# A nanobody against a Halobacteriales GNAT acetyltransferase

The starting design was a 124-residue nanobody that lay across the β-strands of its target, a GNAT family acetyltransferase from Halobacteriales, and reached onto the neighboring helices. All structures here were generated by computer, and every effect on binding was predicted from them rather than measured.

Target sequence: MSVEIRAATDDDVETVVDVAEASWYAAYGGFLSPETIARGLETSYDPDLVAAGIAHDDIAFFVAEADGDVVGFASAEQTWADEVELHTLYVHPDWWGEGAGQALLDRVREWADGVGVDRIACAVLAENEVAVGFFEAAGFVRGREASGEIGGERHPEYEFELPL

Starting nanobody: QVQLQESGGGLVQAGGSLRLSCTTSGFISGFGTMSWFRQAPGEEREFVGAIRWEGGSTDYADSVKGRFTISRDNAKNTFYLQMNSLKTEDTAVYYCAKSLSSRYPRSAEYYNYWGQGTQVTVSS

In silico complex, binder last:
Amino acid sequence: MSVEIRAATDDDVETVVDVAEASWYAAYGGFLSPETIARGLETSYDPDLVAAGIAHDDIAFFVAEADGDVVGFASAEQTWADEVELHTLYVHPDWWGEGAGQALLDRVREWADGVGVDRIACAVLAENEVAVGFFEAAGFVRGREASGEIGGERHPEYEFELPL
Amino acid sequence: QVQLQESGGGLVQAGGSLRLSCTTSGFISGFGTMSWFRQAPGEEREFVGAIRWEGGSTDYADSVKGRFTISRDNAKNTFYLQMNSLKTEDTAVYYCAKSLSSRYPRSAEYYNYWGQGTQVTVSS
């Protein structure tokens, strides 16, 4: 079963929102309250915001297809002369462990190489052990730990960088 | 190009409240971080608080935590700072700022775009 990566289009907006919702509950449900997850999804994955991100010339926005369905997405943006930030990387939980996340990341790396930056950077909630393991296995180097709040809850994050 | 404009500053008595607004011109993606900084005369620019796109995660300086609240209204392209229980030491020019990155929300050097500032004066 193969995963195909392509640029997102306006037709993908609803499915991107749906993948984000499923992914957030599966990935964050062990340490974020349902209310915090729901609020974050409403704020972050408003369909108009997703459509704007897909349409933005400076944002690389990719979807992963499996069996004709969109099962994952990623977005990235050059944040500095030498850096791309990976803003999102989510895979529907029914498709975890089947290579879609790596395929999305590989496409972002290809795009970032084309931009000519020195590294890809991201931040990952430390309690999201699945994501931490994924990025480390993909060659990201863990950097500084930072503390922040999500809905009044304190959740440490790891900063990760992938040298290119 | 993103441009930021603050409003809502003014003179208020200690213990009072103000709400600052930051409006963007043109499209601003949801990614990254929106923040408030402030600068009193003769002082360095000080972090006040930030809200990150993903999850609505917020971070506040200790001096304002519990008194100030940051929020977004995506439909209006507007970013707010609600300031309650104001003290004379809150007197400053308040700046809104946008970083394309979700990293380093407290570090002013990592912000790509800045407003011109709005004066807040808290009288005793």

Numbering runs sequentially along each chain and follows no antibody scheme. In CDR1, F27 rested against target A52 and H56, and F31 against target I59, S75 and H87. CDR2 placed W53 and G55 beside target S44, paired R52 with target E157, and joined T58 to target E149 through a backbone hydrogen bond. CDR3 covered an acidic surface, where S101 and S102 hydrogen-bonded to target E85 and R103 formed salt bridges with target E83, E159 and E161.

## CDR3 beside target T79 and W80

Step 1 was L100Y, replacing a leucine that lay against target E77 and T79. Predicted affinity fell sharply, and the starting design remained the incumbent, the best design so far. The variant could not be placed reliably on the target, perhaps because a long, rigid tyrosine did not fit the leucine's space.

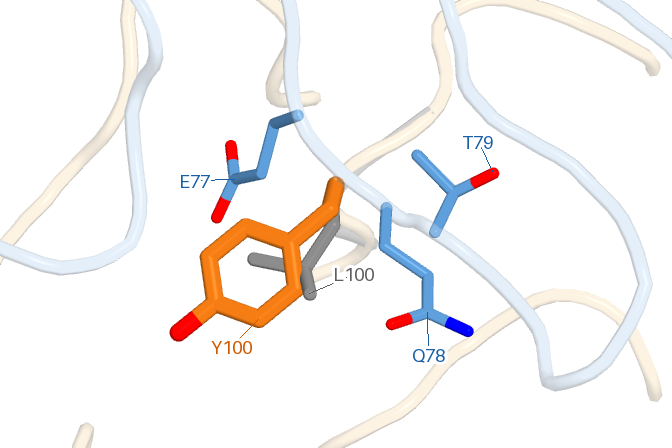
L100Y, laid onto the earlier pose, is shown with target E77, Q78 and T79, with the old side chain gray, the new one orange and target residues blue. Only one of the repeated predictions is pictured each time, with dashes for its possible hydrogen bonds; only those that persist from model to model count as bonds in the text.

Step 2, N112H, changed an asparagine that only grazed target T79 and W80. The variant was predicted to bind more tightly and became the incumbent. H112 hydrogen-bonded to the T79 backbone and leaned against W80, which suggests that the imidazole served as both a polar partner and a flat surface for the indole. The gain came despite losses elsewhere: binder W53 and S57 gave up hydrogen bonds to the backbones of target S44 and E149, and L100 lost contact with T79.

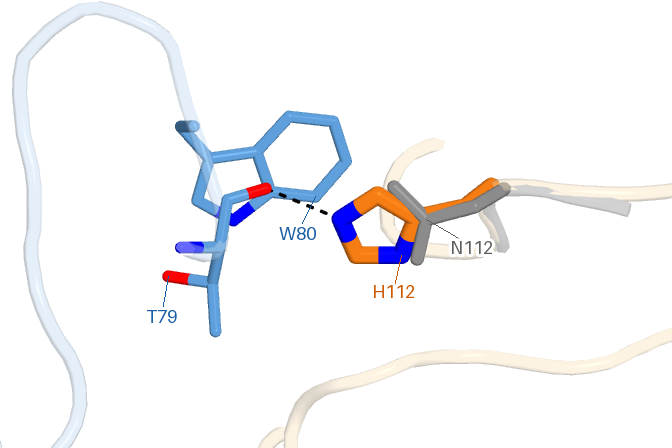
N112H is shown beside target T79 and W80.

Step 3 combined Y104F, P105V and Y110K. Y104 had rested on target R144 and Y110 on target W80, while P105 had no consistent partner. Predicted affinity rose, and all three substitutions were carried forward. F104 only brushed W80 and R144, V105 stayed free of the target, and K110 kept the W80 contact. A lysine can lay its methylenes along an indole, and its charge may have suited this acidic surface, but no single substitution could be credited.

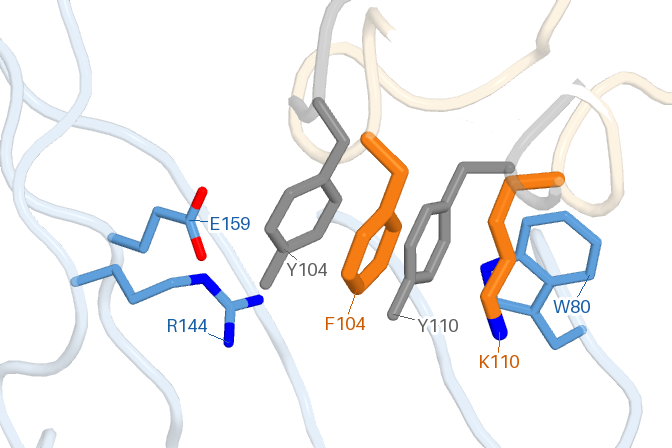
Y104F and Y110K appear with target W80, R144 and E159.

## CDR1 and CDR3 across the target's strands

Step 4 made F31P, K110E and H112N. F31 had sat on target I59, S75 and H87, K110 and H112 had both touched target W80, and H112 had bonded to the target's T79 backbone. The set was computed to be strongly unfavorable and was dropped. P31 lost S75, E110 scarcely reached W80, and binder W53 lost its packing against target S44 and Y45, although N112 here retained the histidine's contacts. Removing an aromatic ring and adding negative charge near an acidic surface were both plausible costs.

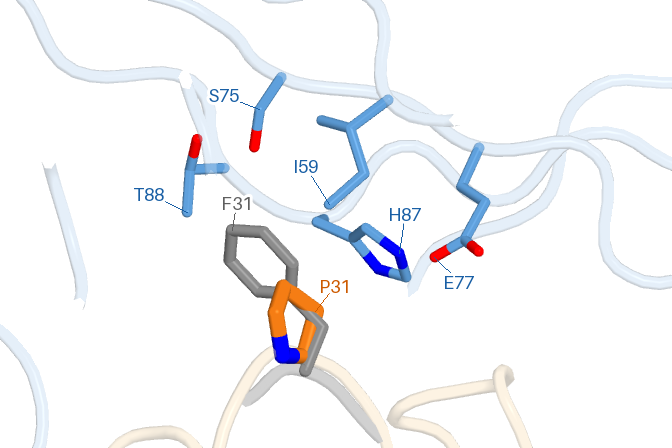
F31P is drawn among target I59, S75, E77, H87 and T88.

In step 5, G56I, L100F and R103P came together. G56 had skimmed target E149, L100 had touched target E77, and R103 had bridged to target E83 and E161 while lying against E85 and A121. The variant was predicted to bind far more weakly, so the incumbent stood. No dependable complex emerged. Proline could not replace the arginine's salt bridges and would constrain the loop, though added bulk at either other position might also have hurt.

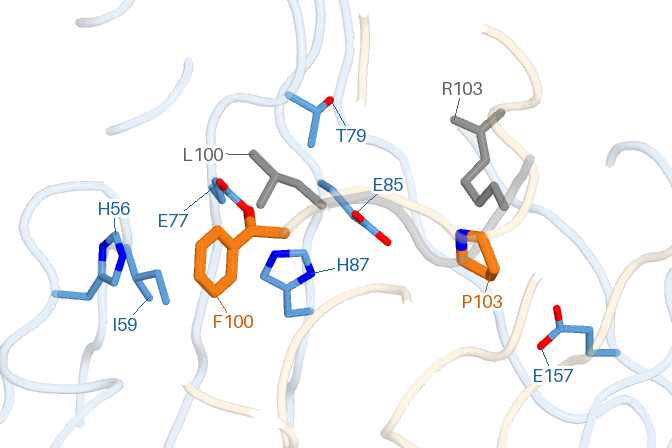
R103P and L100F are shown with target residues including E77, T79, E85 and H87.

Step 6 tried L100Y again, now on an incumbent whose leucine contacted only target E77. Once more predicted affinity fell steeply, and leucine stayed. The binding mode was again uncertain. The same result in two backgrounds suggested a local problem with fitting tyrosine here.

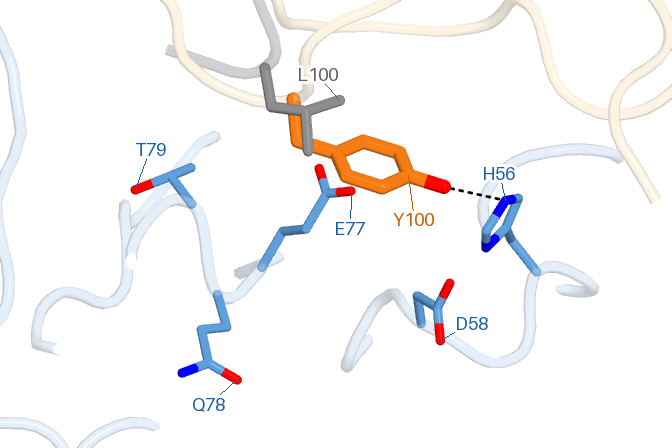
L100Y appears with target H56, D58, E77, Q78 and T79.

Step 7 introduced F31Y, S102K and Y111L. F31 had occupied its patch on target I59, S75 and H87, S102 had hydrogen-bonded to target E85 through both backbone and side chain, and Y111 had made no lasting contact. This combination was computed to be highly unfavorable and was discarded. Without a trustworthy pose the cause stayed open, but a long lysine probably could not reproduce the serine's close hydrogen bonding, however suitable its charge looked.

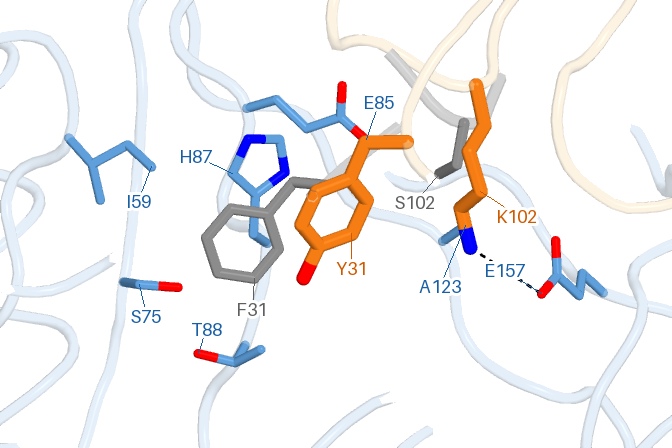
F31Y and S102K are drawn with target residues including I59, S75, E85 and H87.

## CDR2 between target S44 and I150

Step 8 paired G55A with E109D. The G55 backbone had hydrogen-bonded to target S44, whereas E109 had no regular partner. Predicted affinity fell a long way, and neither substitution was kept. The nanobody found no convincing placement. The CDR2 turn may have needed glycine's small size or backbone freedom, though an effect of D109 on CDR3 could not be excluded.

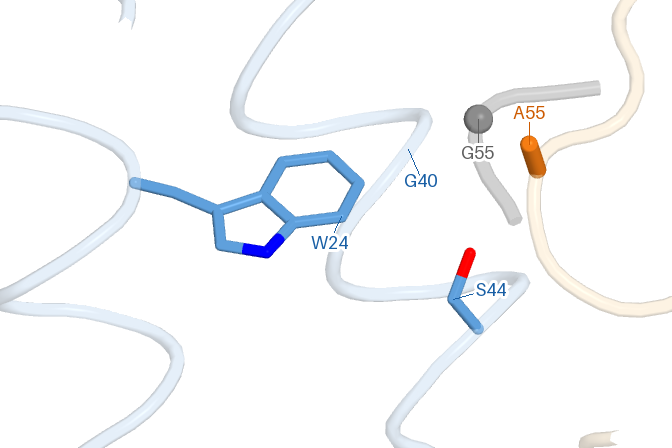
G55A, laid onto the earlier pose, is shown with target W24, G40 and S44.

Step 9 made F27V and S57N, where F27 had covered target A52, A55 and H56 and S57 had touched target I150. The pair was predicted to bind much more weakly, leaving the incumbent in place. New contacts could not be assigned with confidence. Valine would probably fall short of the surface that the ring had reached, and asparagine may have sat poorly against the nonpolar I150.

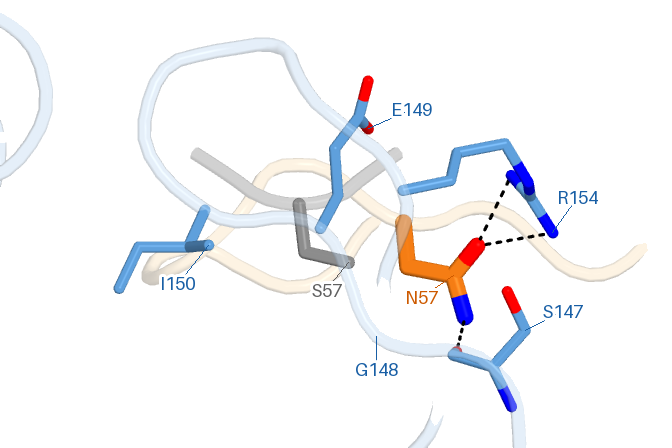
S57N appears with target S147, G148, E149, I150 and R154.

Step 10 brought W53N, S57H and R103K. W53 had lain against target S44, Y45 and T88, with a backbone hydrogen bond to S44; S57 had met target I150; and R103 had held target E83 and E161. The result was computed to be very unfavorable and was set aside. The nanobody shifted, N53 and H57 made no persistent contacts, and K103 lay against target T79 without any salt bridge. Positive charge at 103 was apparently not enough to hold the pose when CDR2 changed too.

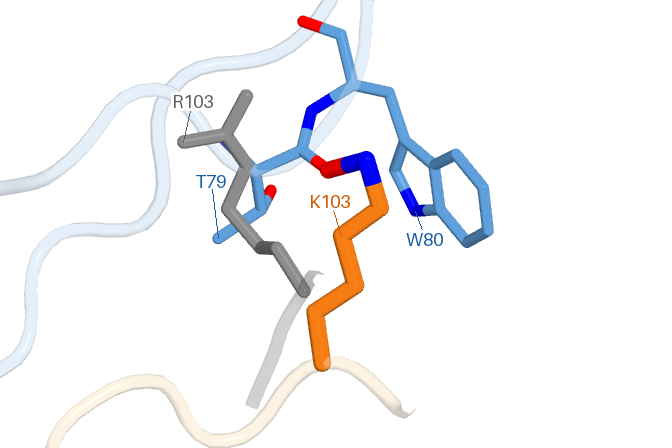
R103K is shown with target T79 and W80, the old binder having been laid onto the new pose.

Step 11 combined W53F with R106Y, changing the same tryptophan on target S44, Y45 and T88 along with an arginine that had no stable target contact. Predicted affinity rose, and this variant became the incumbent. F53 only brushed S44, and Y106 only brushed target R144, so their own contacts did not explain the gain. Elsewhere, binder E54 settled against target Y45, binder D59 formed a salt bridge with target R154, and binder R103 reached target A123. The pair may have let neighboring residues seat better.

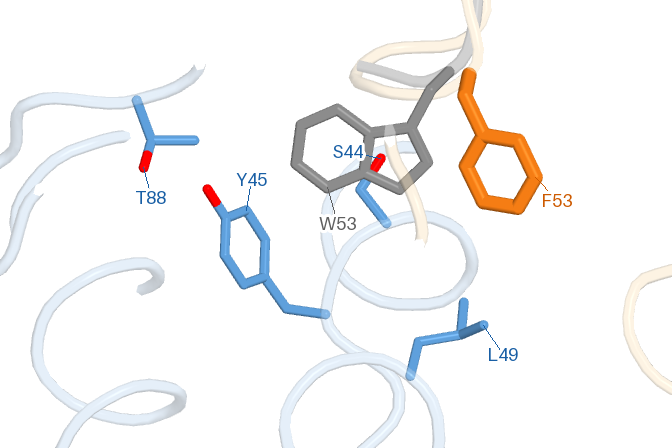
W53F is drawn with target S44, Y45, L49 and T88.

## The acidic surface and its borders

Step 12 comprised F31Y, R52H and R103N. By then F31 touched target I59, S75, H87 and T88, R52 paired with target E157, and R103 bridged to target E83, E85 and E159. The variant was predicted to bind far more weakly and was not retained. It gave no well-defined complex. Removing two arginines from an acidic interface was a likely cause, although the added hydroxyl at 31 could have contributed.

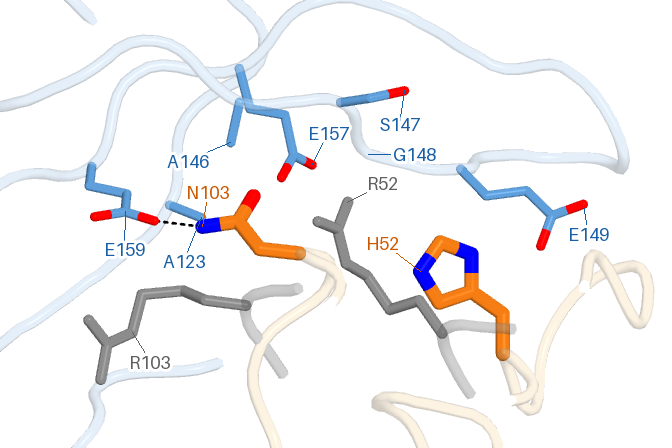
R103N and R52H appear with target residues including A123, E149, E157 and E159.

Step 13 made Y106T and K110V, where Y106 had lightly touched target R144 and K110 had lain along target W80. Predicted affinity fell, and the incumbent was unchanged. T106 had no consistent contact, while V110 still met W80. Binder S102 gained a hydrogen bond to target E85, but R103 lost target C122 and A123, and F104 lost target G148. A less snug CDR3 or the loss of positive charge could have accounted for the decline.

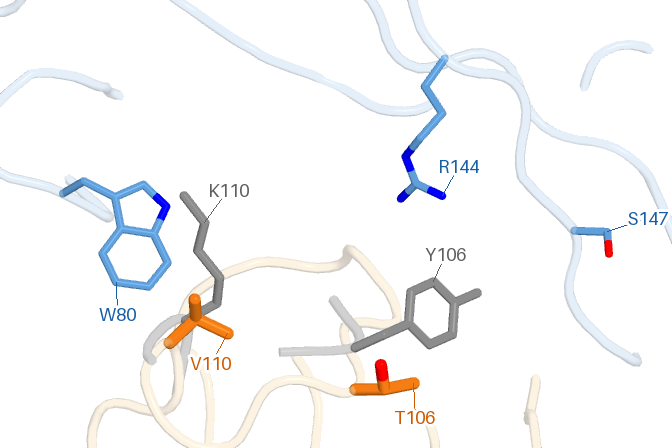
K110V and Y106T are shown with target W80, R144 and S147.

Step 14 joined R52Y, S57W and H112S. The old residues had supplied, respectively, the salt bridge to target E157, the contact with target I150, and the hold on target T79 and W80. Together the substitutions were computed to be strongly unfavorable, and none survived. No reliable pose was obtained, so lost charge, crowding in CDR2 and removal of the histidine ring all remained possible reasons.

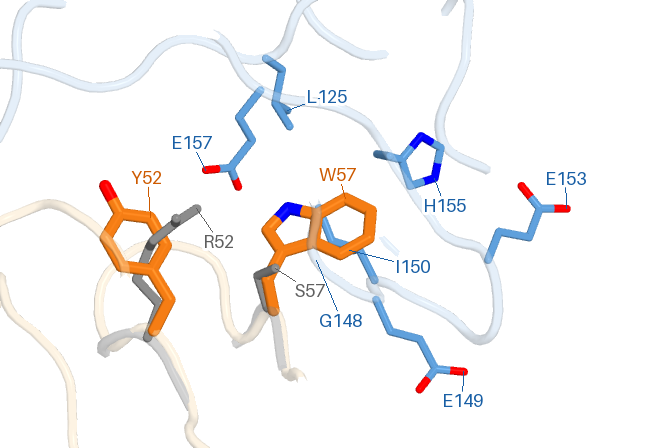
S57W and R52Y, laid onto the earlier pose, are drawn with target residues including E149, I150, H155 and E157.

Step 15 tested F31L, Y106Q and H112N. F31 had spanned target I59, S75, H87 and T88, Y106 had grazed target R144, and H112 had engaged target T79 and W80. Predicted affinity fell markedly, and the incumbent held. L31 kept only I59 and H87, Q106 had no steady partner, and N112 lost the hydrogen bond and hardly met T79 or W80. The salt bridges from binder D59 to target R154 and from binder R103 to target E159 also went. Reversing step 2 probably cost something, and leucine seemed to cover less of the patch than phenylalanine had.

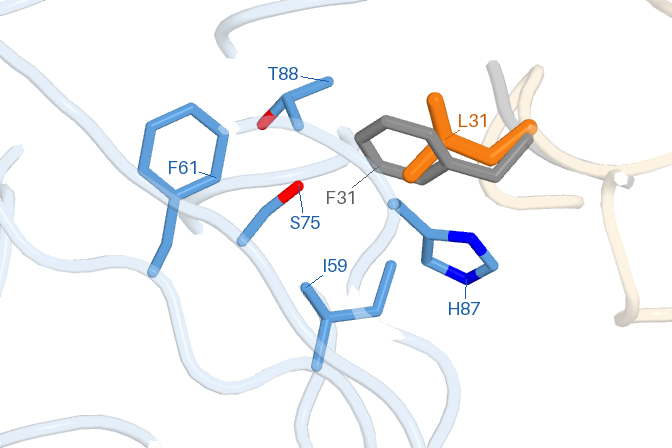
F31L appears among target I59, F61, S75, H87 and T88.

Step 16 was the single substitution S99R, at a serine in glancing contact with target W80. The variant was predicted to bind much more weakly and was rejected. It could not be positioned with any certainty. Despite the target's acidity, there may have been no room for arginine at the base of CDR3 without distorting the loop.

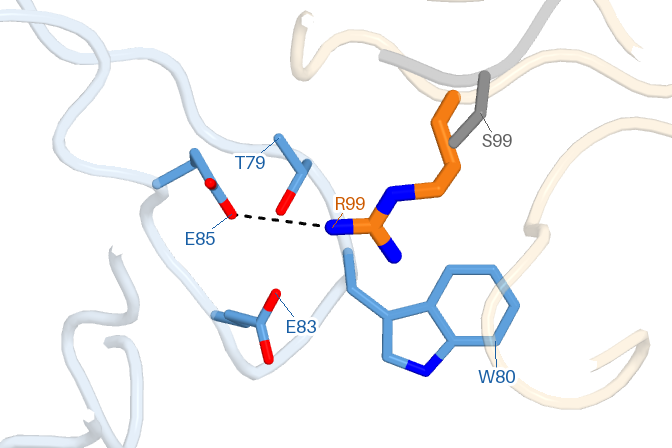
S99R is shown with target T79, W80, E83 and E85.

Step 17, R103Y, replaced the arginine that bridged to target E83, E85 and E159 and lay against C122, A123 and E159. The substitution was computed to be unfavorable, so arginine stayed. Y103 hydrogen-bonded to E83 and still touched A123 and E159, while binder S101 lost a hydrogen bond to E85 and S102 gained one. Tyrosine thus seemed to preserve part of the fit without making up for the salt bridges.

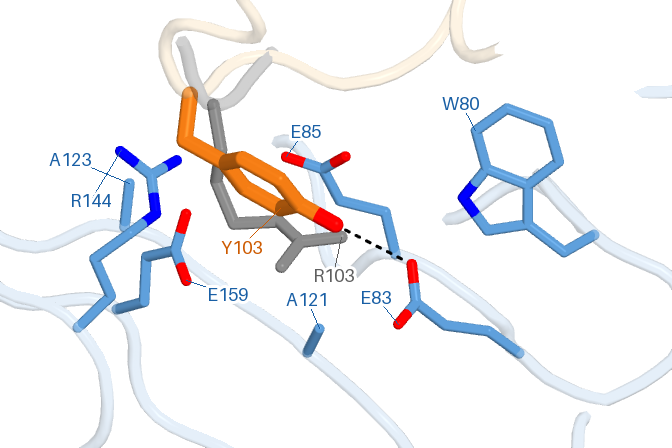
R103Y is drawn with target residues including E83, E85, A123 and E159.

## The whole interface

The best design was the incumbent from step 11, carrying W53F, Y104F, P105V, R106Y, Y110K and N112H. It was predicted to bind far more tightly than the starting nanobody, and its interface was modelled with confidence.

Final nanobody: QVQLQESGGGLVQAGGSLRLSCTTSGFISGFGTMSWFRQAPGEEREFVGAIRFEGGSTDYADSVKGRFTISRDNAKNTFYLQMNSLKTEDTAVYYCAKSLSSRFVYSAEKYHYWGQGTQVTVSS

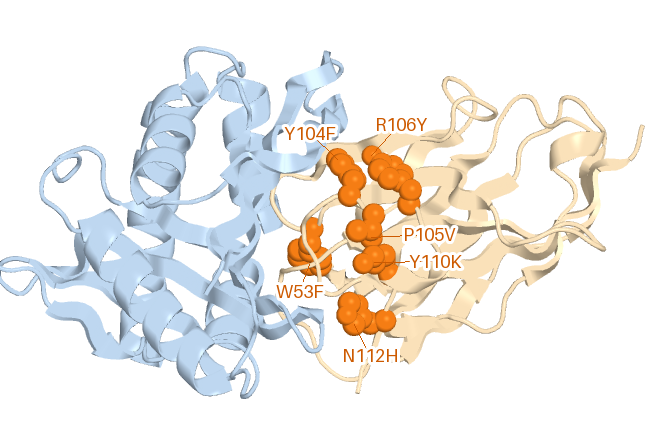
The final complex is shown with the target pale blue, the binder pale orange and the side chains that differ from the start as orange spheres.

The predictions favored a CDR3 that met the target's acidic strands with well-placed side chains. Single substitutions gave the clearest evidence: arginine over tyrosine at 103, facing target E83, E85 and E159; histidine over asparagine at 112, beside target T79 and W80; leucine over tyrosine at 100; and serine over arginine at 99. The best design also kept small hydrogen-bonding serines at 101 and 102 near target E85, and had lysine at 110 against target W80.

Outside CDR3 the evidence came from combined substitutions and was less certain. The favored designs kept phenylalanines at 27 and 31, arginine at 52 opposite target E157, and small residues from 55 to 57. Position 53 accepted a smaller aromatic ring when R106Y accompanied it. For this target, the predictions favored preserving those aromatic contacts and salt bridges, and avoiding added bulk at 99, 100 or the CDR2 turn, prolines at contact positions, and the loss of positive charge facing the acidic surface.